The surface that this nanobody covered was a patch of beta strands and adjoining loops on the ChsH2 C-terminal OB-fold domain-containing protein from Micrococcales. The structures and binding effects described here were all predicted, not measured, and may be mistaken.

Target sequence: MAIFPIVSDPATAEFLSAAERGVFLIVRDRHTGEFHDPTTDVTLDPENLEYVEASGAGTVVSWSIAHGRNADGTPKETAIGIVQLAEGPWWRCELLGAEPGENLTGRSVYADFIKTGPDATHSTEPSRESCRLFVGGVVG

Starting nanobody: EVQLVESGGGLVQAGGSLRLSCVASGIDVEKNVLAWYRQPPGNERDWVATIFEDHTRYADSVKGRFTVSRDNAKNTLYLQMNSLEPEDTATYYCWDLENNIWGQGTLVTVSS

Predicted starting complex, target first:
Amino acid sequence: MAIFPIVSDPATAEFLSAAERGVFLIVRDRHTGEFHDPTTDVTLDPENLEYVEASGAGTVVSWSIAHGRNADGTPKETAIGIVQLAEGPWWRCELLGAEPGENLTGRSVYADFIKTGPDATHSTEPSRESCRLFVGGVVG
Amino acid sequence: EVQLVESGGGLVQAGGSLRLSCVASGIDVEKNVLAWYRQPPGNERDWVATIFEDHTRYADSVKGRFTVSRDNAKNTLYLQMNSLEPEDTATYYCWDLENNIWGQGTLVTVSS
Repeated sequence: MAIFPIVSDPATAEFLSAAERGVFLIVRDRHTGEFHDPTTDVTLDPENLEYVEASGAGTVVSWSIAHGRNADGTPKETAIGIVQLAEGPWWRCELLGAEPGENLTGRSVYADFIKTGPDATHSTEPSRESCRLFVGGVVG
Repeated sequence: EVQLVESGGGLVQAGGSLRLSCVASGIDVEKNVLAWYRQPPGNERDWVATIFEDHTRYADSVKGRFTVSRDNAKNTLYLQMNSLEPEDTATYYCWDLENNIWGQGTLVTVSS
């Protein structure tokens, strides 16, 4: 079993593995109780840093539209935001479920786990807000 | 003024059930992101469950045993806890994301 595959970022591997199970991982300093975002490298202070499950809820701090193209060449617009997670840390993610022209700042969002590998069709079904986790390499 | 008031805690034997309530005022439980957290004695607060519109999420340790729900007419959030284990012993808190407001908590003690 390759719990830590050949990746340069151990925190990313752990986060992606948990996301495959529908678990949103975050890091906590159990000495101070302070939370850190999922990219925090727990190996830098393993006596105090631990992975814990997080609510996946947050509030949009800022957002923008990225303009690109789908594989078939048609235009694609992607809302990318910075979310302040309920536990405190800021987290960058795709924002789903917005109405066209809607201002997303200050909106409540929740994490949703969507397959994003090469074979996956990106779901944009309308919830009012969603925070899609970038789970690159998860192939459905 | 936003207030959250938890109730329903108590002493219960392992395998038992309890339903916790969180009565809200100053917010609309139908529209807000609400969560349950718990703090075991001597430990940090751990996330338990979240509800936002029709979406619910649960911590792995409680999946299949706990159910979060709400009654919009009573502006009340519920946590139904079944198959309780001693490890579920904690003070349970209701939390409102948008206002960052916590209730005072309700103690649940699960005896073996």

Residues were numbered sequentially along each chain, not by an antibody scheme. Each trial was compared with the reference, the best design up to that point.

The first trial put valine in place of the binder's Arg57, a residue of the CDR2 loop that hydrogen-bonded to the target backbone at Ala54 and Ser55. Relative to the reference, predicted affinity was sharply lowered, and arginine stayed. The variant could not be placed reliably on the target. A short hydrocarbon side chain has neither arginine's reach nor its hydrogen-bond donors, which probably explained the loss.

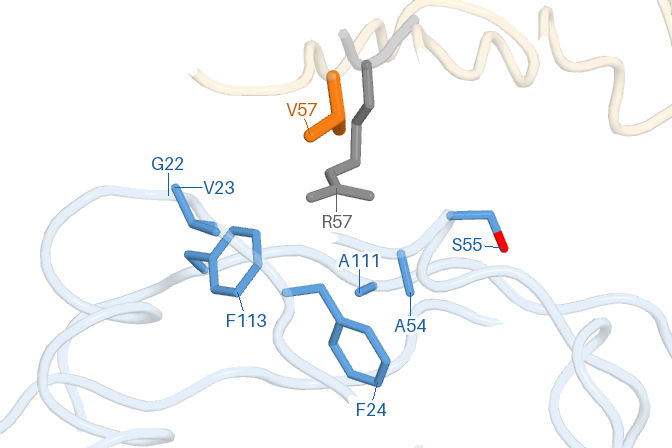
Valine (orange) in place of binder Arg57 (gray), with target residues including Ala54, Ser55 and Phe113 in blue. Dashes in these pictures mark polar contacts in a single prediction; the text follows the consensus of the predictions, so the two can differ.

The second trial put isoleucine in place of Phe52, which lay in CDR2 against the target's Ser108 and Tyr110. Binding was predicted to be comparable, and the reference stood. Isoleucine met target Tyr110 and Gly136, while binder Arg57 lost its bond to target Ala54. An aromatic ring seemed dispensable here.

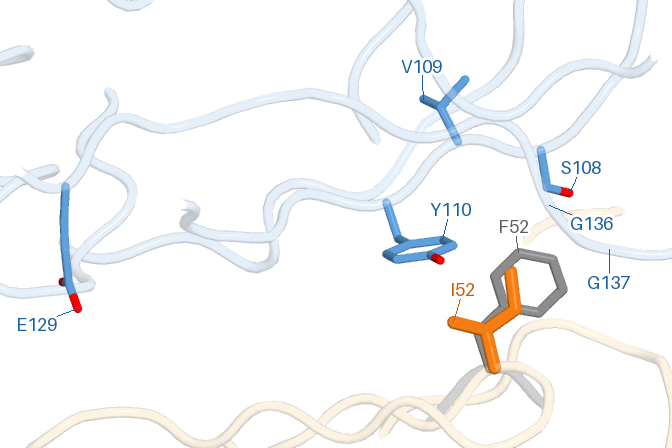
Isoleucine in place of binder Phe52, with target Ser108, Tyr110 and Gly136.

The third trial combined lysine in place of Glu30, a CDR1 residue without a lasting target contact, and phenylalanine in place of Leu97, which rested in CDR3 against target Gly58 and Ala86. Modelled engagement was enhanced, and both substitutions entered the reference. Lys30 found no steady partner, whereas Phe97 spread over target Ala57, Gly58, Ala86 and Ser108. Elsewhere, binder Thr50 bonded to the backbone of target Ser55, binder Asp60 formed a salt bridge with target Arg21, and binder Trp95 reached target Ala57. The binder's Tyr37 and Phe52 lost touch with target Glu87 and Ser108, respectively. A broad ring plausibly suited this patch of small residues, although neither substitution was tested alone.

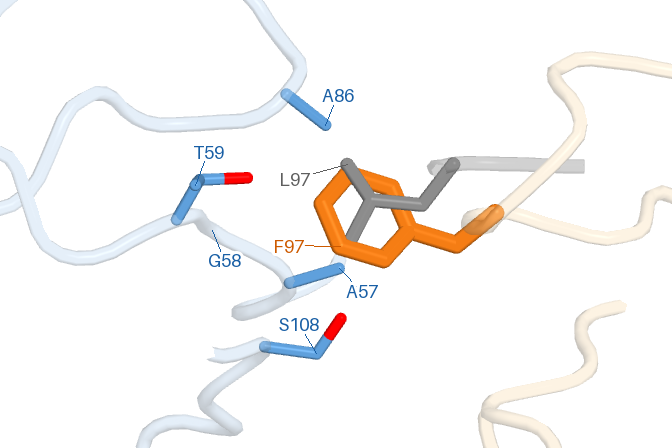
Phenylalanine in place of binder Leu97, with target Ala57, Gly58, Ala86 and Ser108.

In the fourth trial the binder received isoleucine in place of Phe52, now without a steady contact, and serine in place of Arg57, which bonded to the target backbone at Ala54 and Ser55 and now also engaged target Tyr110. Computed affinity fell steeply, and the pair was discarded. No dependable binding arrangement emerged. Since isoleucine had been tolerated earlier, the missing arginine was the likelier cause.

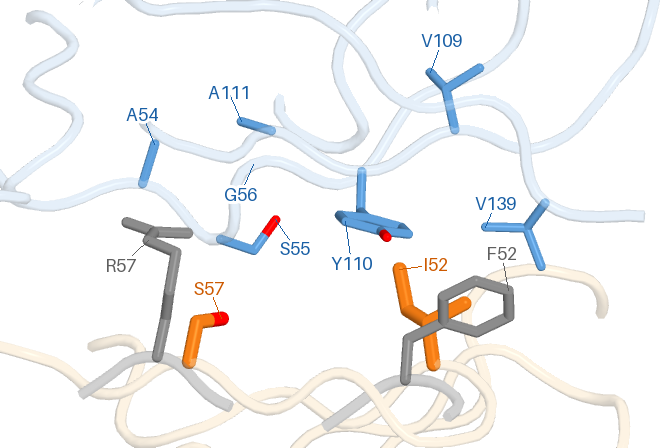
Serine in place of binder Arg57 and isoleucine in place of Phe52, with target Ala54, Ser55 and Tyr110.

The fifth trial put glutamine in place of both Lys31, which grazed target Val138 from CDR1, and His55, which leaned on target Tyr110 from CDR2. Binding was predicted to be poorer, and neither was kept. Gln31 only brushed target Val135 and Gly137, and Gln55 only brushed target Tyr110, Asp112 and Arg132. A flexible amide may have fitted the tyrosine less well than histidine's flat ring, but the two effects could not be separated.

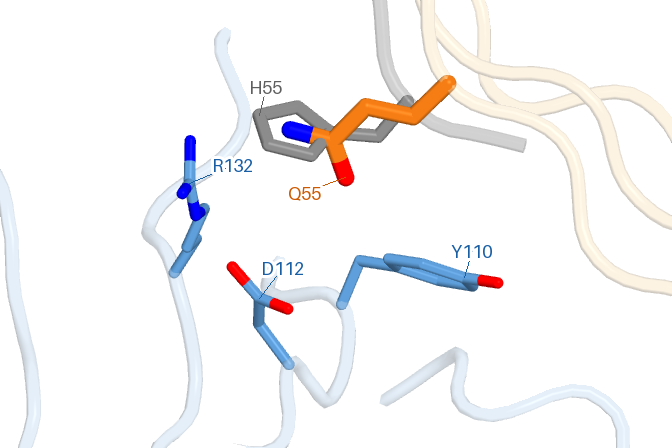
Glutamine in place of binder His55, with target Tyr110, Asp112 and Arg132.

The sixth trial put histidine in place of Arg57, the binder's link to target Ala54, Ser55 and Tyr110. Predicted engagement was severely impaired, and the reference stood. Histidine made only glancing contact with target Gly22, Tyr110, Ala111 and Asp112. Although it can donate a hydrogen bond, it was probably too short to reach the backbone that arginine had held.

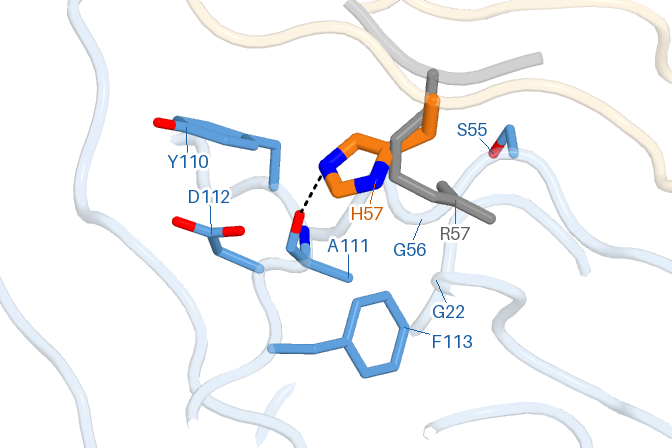
Histidine in place of binder Arg57, with target Gly22, Ser55, Tyr110 and Asp112.

The seventh trial put tyrosine in place of binder Lys31, which lightly touched target Val138. Computed affinity was neither appreciably raised nor lowered, so lysine remained. Tyrosine touched the same valine just as lightly, suggesting that this position lay too near the rim for a ring to help.

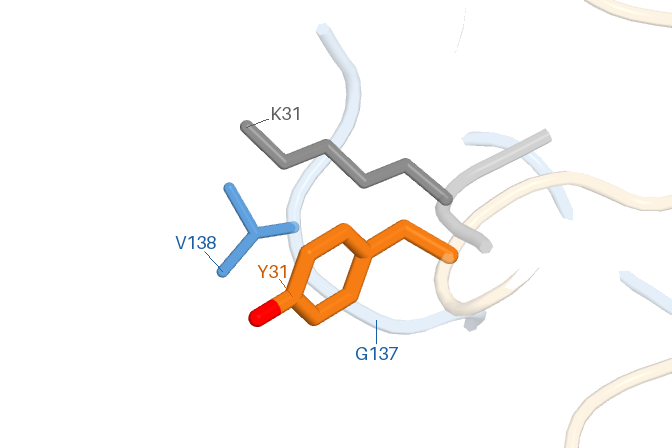
Tyrosine in place of binder Lys31, with target Gly137 and Val138.

The eighth trial put aspartate in place of Thr56, a CDR2 residue that skimmed target Tyr110. Binding was expected to be similar, and threonine was retained. Aspartate skimmed the tyrosine too, and binder Arg57 gained a contact with target Phe113. The added charge apparently had no partner to exploit.

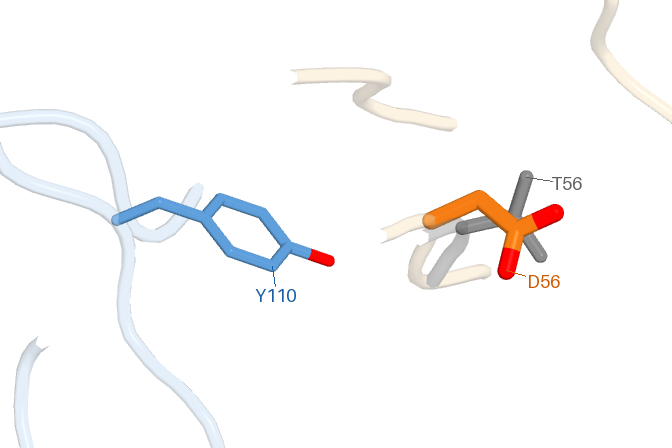
Aspartate in place of binder Thr56, with target Tyr110.

In the ninth trial the binder took tryptophan in place of Phe52, which lacked a consistent partner, and proline in place of Thr56, at the edge of target Tyr110. Modelled engagement was impaired, and both were dropped. Trp52 lay against that tyrosine, Pro56 made no lasting contact, and binder Glu98 lost its hydrogen bond to target Ser108. Either tryptophan's bulk or proline's constraint on the backbone could have disturbed the fit.

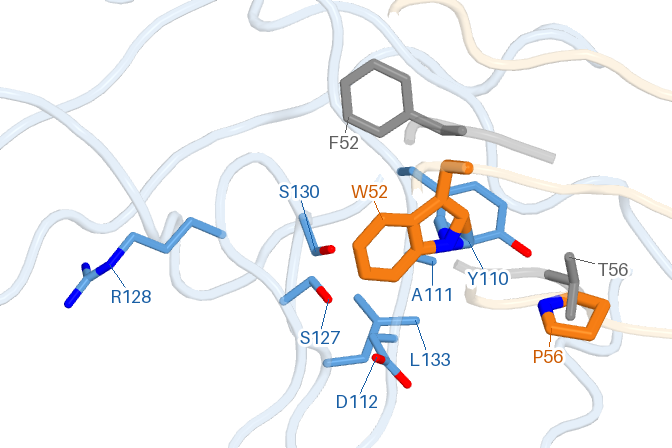
Tryptophan in place of binder Phe52 and proline in place of Thr56, with target Tyr110, Ala111 and Asp112.

The tenth trial paired leucine in place of the binder's unengaged Phe52 with phenylalanine in place of Arg57, which held target Ala54, Ser55 and Tyr110. Predicted affinity was greatly lowered, and the reference was unchanged. The binder's position on the target became uncertain. Leucine's share was unknown, but the result agreed with the other replacements of Arg57, suggesting that bulk could not stand in for a long hydrogen-bond donor.

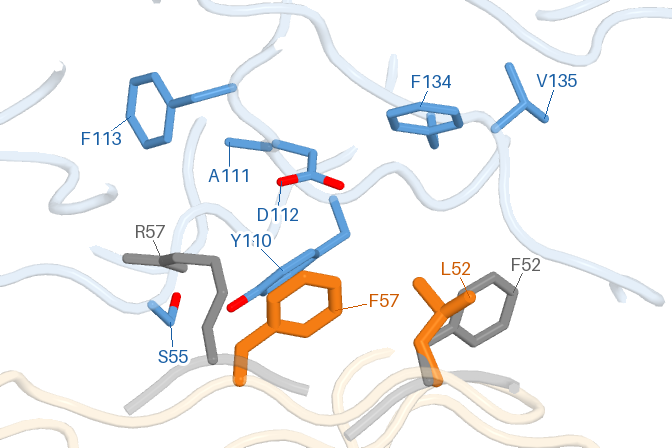
Phenylalanine in place of binder Arg57 and leucine in place of Phe52, with target Ser55, Tyr110 and Phe113.

The eleventh trial put histidine in place of binder Phe97, which covered target Ala57, Gly58, Ala86 and Ser108. Binding was predicted to be better, and this design became the reference. Histidine still lay against target Ala57, Gly58 and Ala86, and it added hydrogen bonds to the Gly58 backbone and to Thr59. Its advantage probably came from keeping a flat ring while offering nitrogen atoms to nearby polar groups. Small target residues such as glycine often leave their backbone open to such bonds.

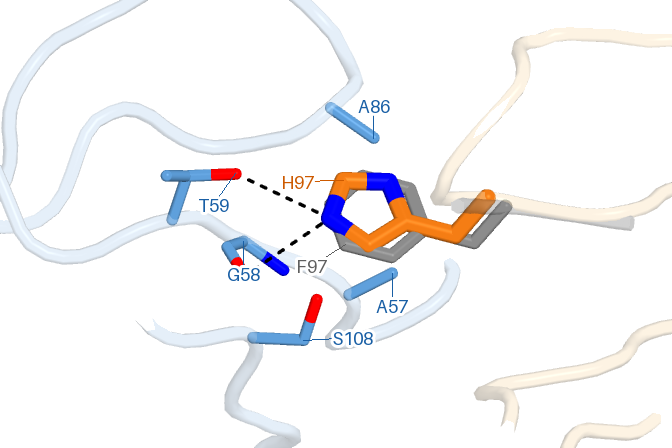
Histidine in place of binder Phe97, with target Ala57, Gly58, Thr59 and Ala86.

The twelfth trial combined histidine in place of Val33, a CDR1 residue resting on target Ala57, with glutamine in place of the binder's Glu53, which grazed target Gly137 and Val139 from CDR2. Modelled engagement was preserved, and neither was adopted. His33 met target Ala57, Ser108 and Val109 and bonded to the Val109 backbone, while Gln53 settled against target Val139. Binder Phe52 and His55 also gained contacts. However, the binder's Lys63 and His97 lost their bonds to the target backbone at Arg21 and Gly58, and its Glu98 no longer pressed against target Ser108. Gains and losses may have cancelled.

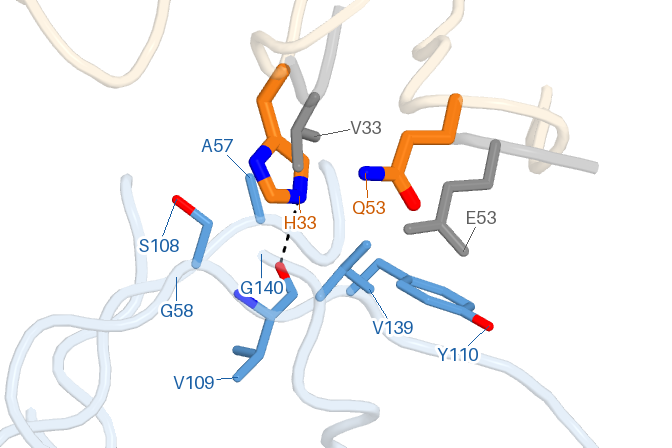
Histidine in place of binder Val33 and glutamine in place of binder Glu53, with target Ala57, Ser108, Val109 and Val139.

The thirteenth trial put asparagine in place of Ala59, a CDR2 residue just within reach of the target's Glu53. Computed affinity was essentially unchanged, and alanine stayed. Asparagine made fuller contact with that glutamate, but binder Lys63 lost its bond to the backbone of target Arg21, perhaps offsetting any benefit.

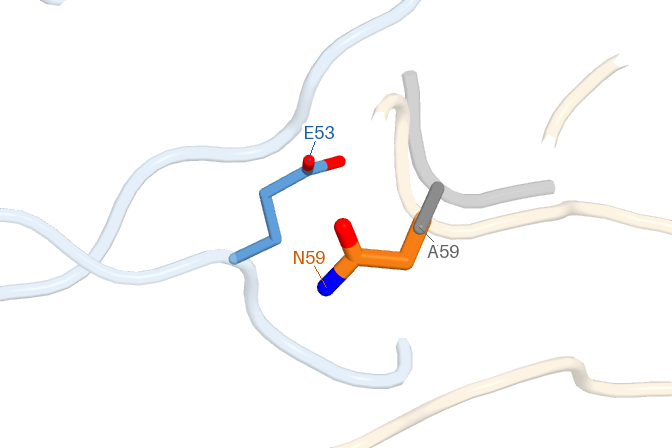
Asparagine in place of binder Ala59, with target Glu53.

The fourteenth trial put leucine in place of Trp95, which lay in CDR3 across target Ala57 and Ala86. Binding was predicted to be much poorer, and tryptophan was kept. Leucine made no sustained contact, binder His97 lost its bond to target Gly58, and binder Glu98 lost its packing against target Ser108. A backbone hydrogen bond gained between binder Arg45 and target Arg28 did not compensate. The large indole ring probably both reached the small alanines and helped to position the rest of CDR3.

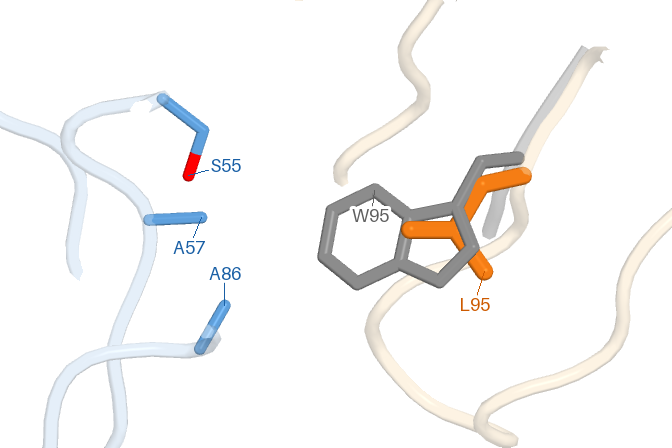
Leucine in place of binder Trp95, with target Ser55, Ala57 and Ala86.

The fifteenth trial put valine in place of binder Phe52, which in this reference sat against target Tyr110 and Gly136. Predicted engagement was enhanced, and valine was carried forward. It kept the contact with target Tyr110, which binder Val33 now joined, while binder Arg57 gave up its bond to target Ala54. The smaller side chain may have let its neighbours close around the tyrosine. Isoleucine had brought no such gain, perhaps because it was slightly larger or because it was tested in an earlier design.

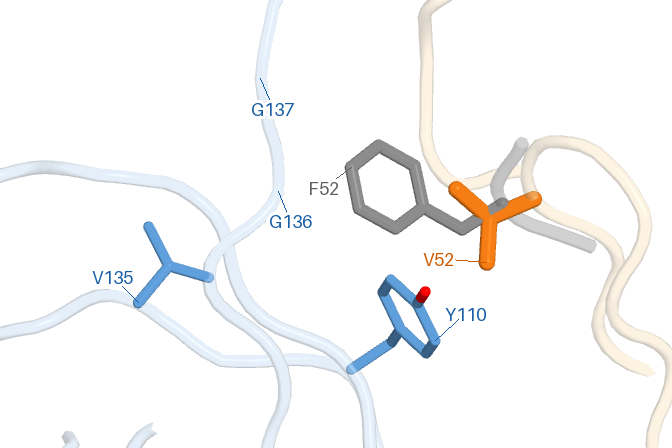
Valine in place of binder Phe52, with target Tyr110, Val135 and Gly136.

This design was the best overall and was predicted to bind far better than the starting nanobody, with a confidently modelled interface. It carried lysine in place of Glu30, valine in place of Phe52 and histidine in place of Leu97.

Final nanobody: EVQLVESGGGLVQAGGSLRLSCVASGIDVKKNVLAWYRQPPGNERDWVATIVEDHTRYADSVKGRFTVSRDNAKNTLYLQMNSLEPEDTATYYCWDHENNIWGQGTLVTVSS

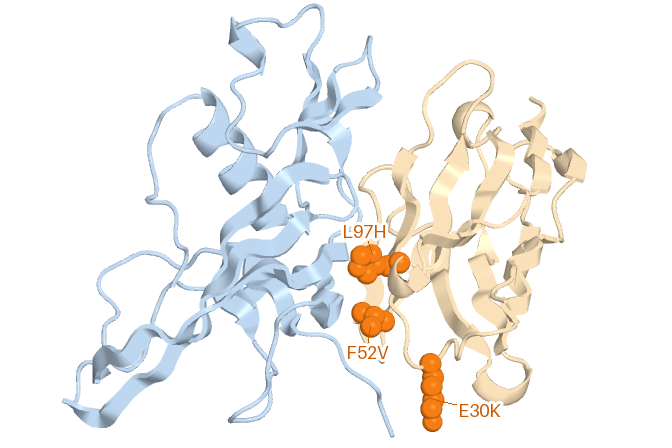
The final complex, with the target in pale blue, the binder in pale orange and the side chains that differ from the start as orange spheres.

The predictions favored a binder that bonded to the target's exposed backbone and laid rings over its small residues. Binder position 57 called for arginine, which still held the backbone of target Ser55 in the final design, and position 95 for tryptophan, over target Ala57 and Ala86. Binder position 97 did best with histidine, a ring able to bond to the backbone of target Gly58. Around target Tyr110, the preferred arrangement was a compact valine at binder position 52 and, less certainly, histidine at 55. The binder's framework, never varied, also contributed contacts: Trp47 lay along target Glu53 to Ser55, and Asp46 and Asp60 formed salt bridges with target Arg28 and Arg21, respectively.

The predictions argued most strongly against replacing binder Arg57 or shrinking Trp95. They also disfavored tryptophan at binder position 52 together with proline at 56, and glutamines at 31 and 55 together. Single substitutions at lightly touching positions brought no predicted gain, and added contacts always had to be weighed against those lost elsewhere.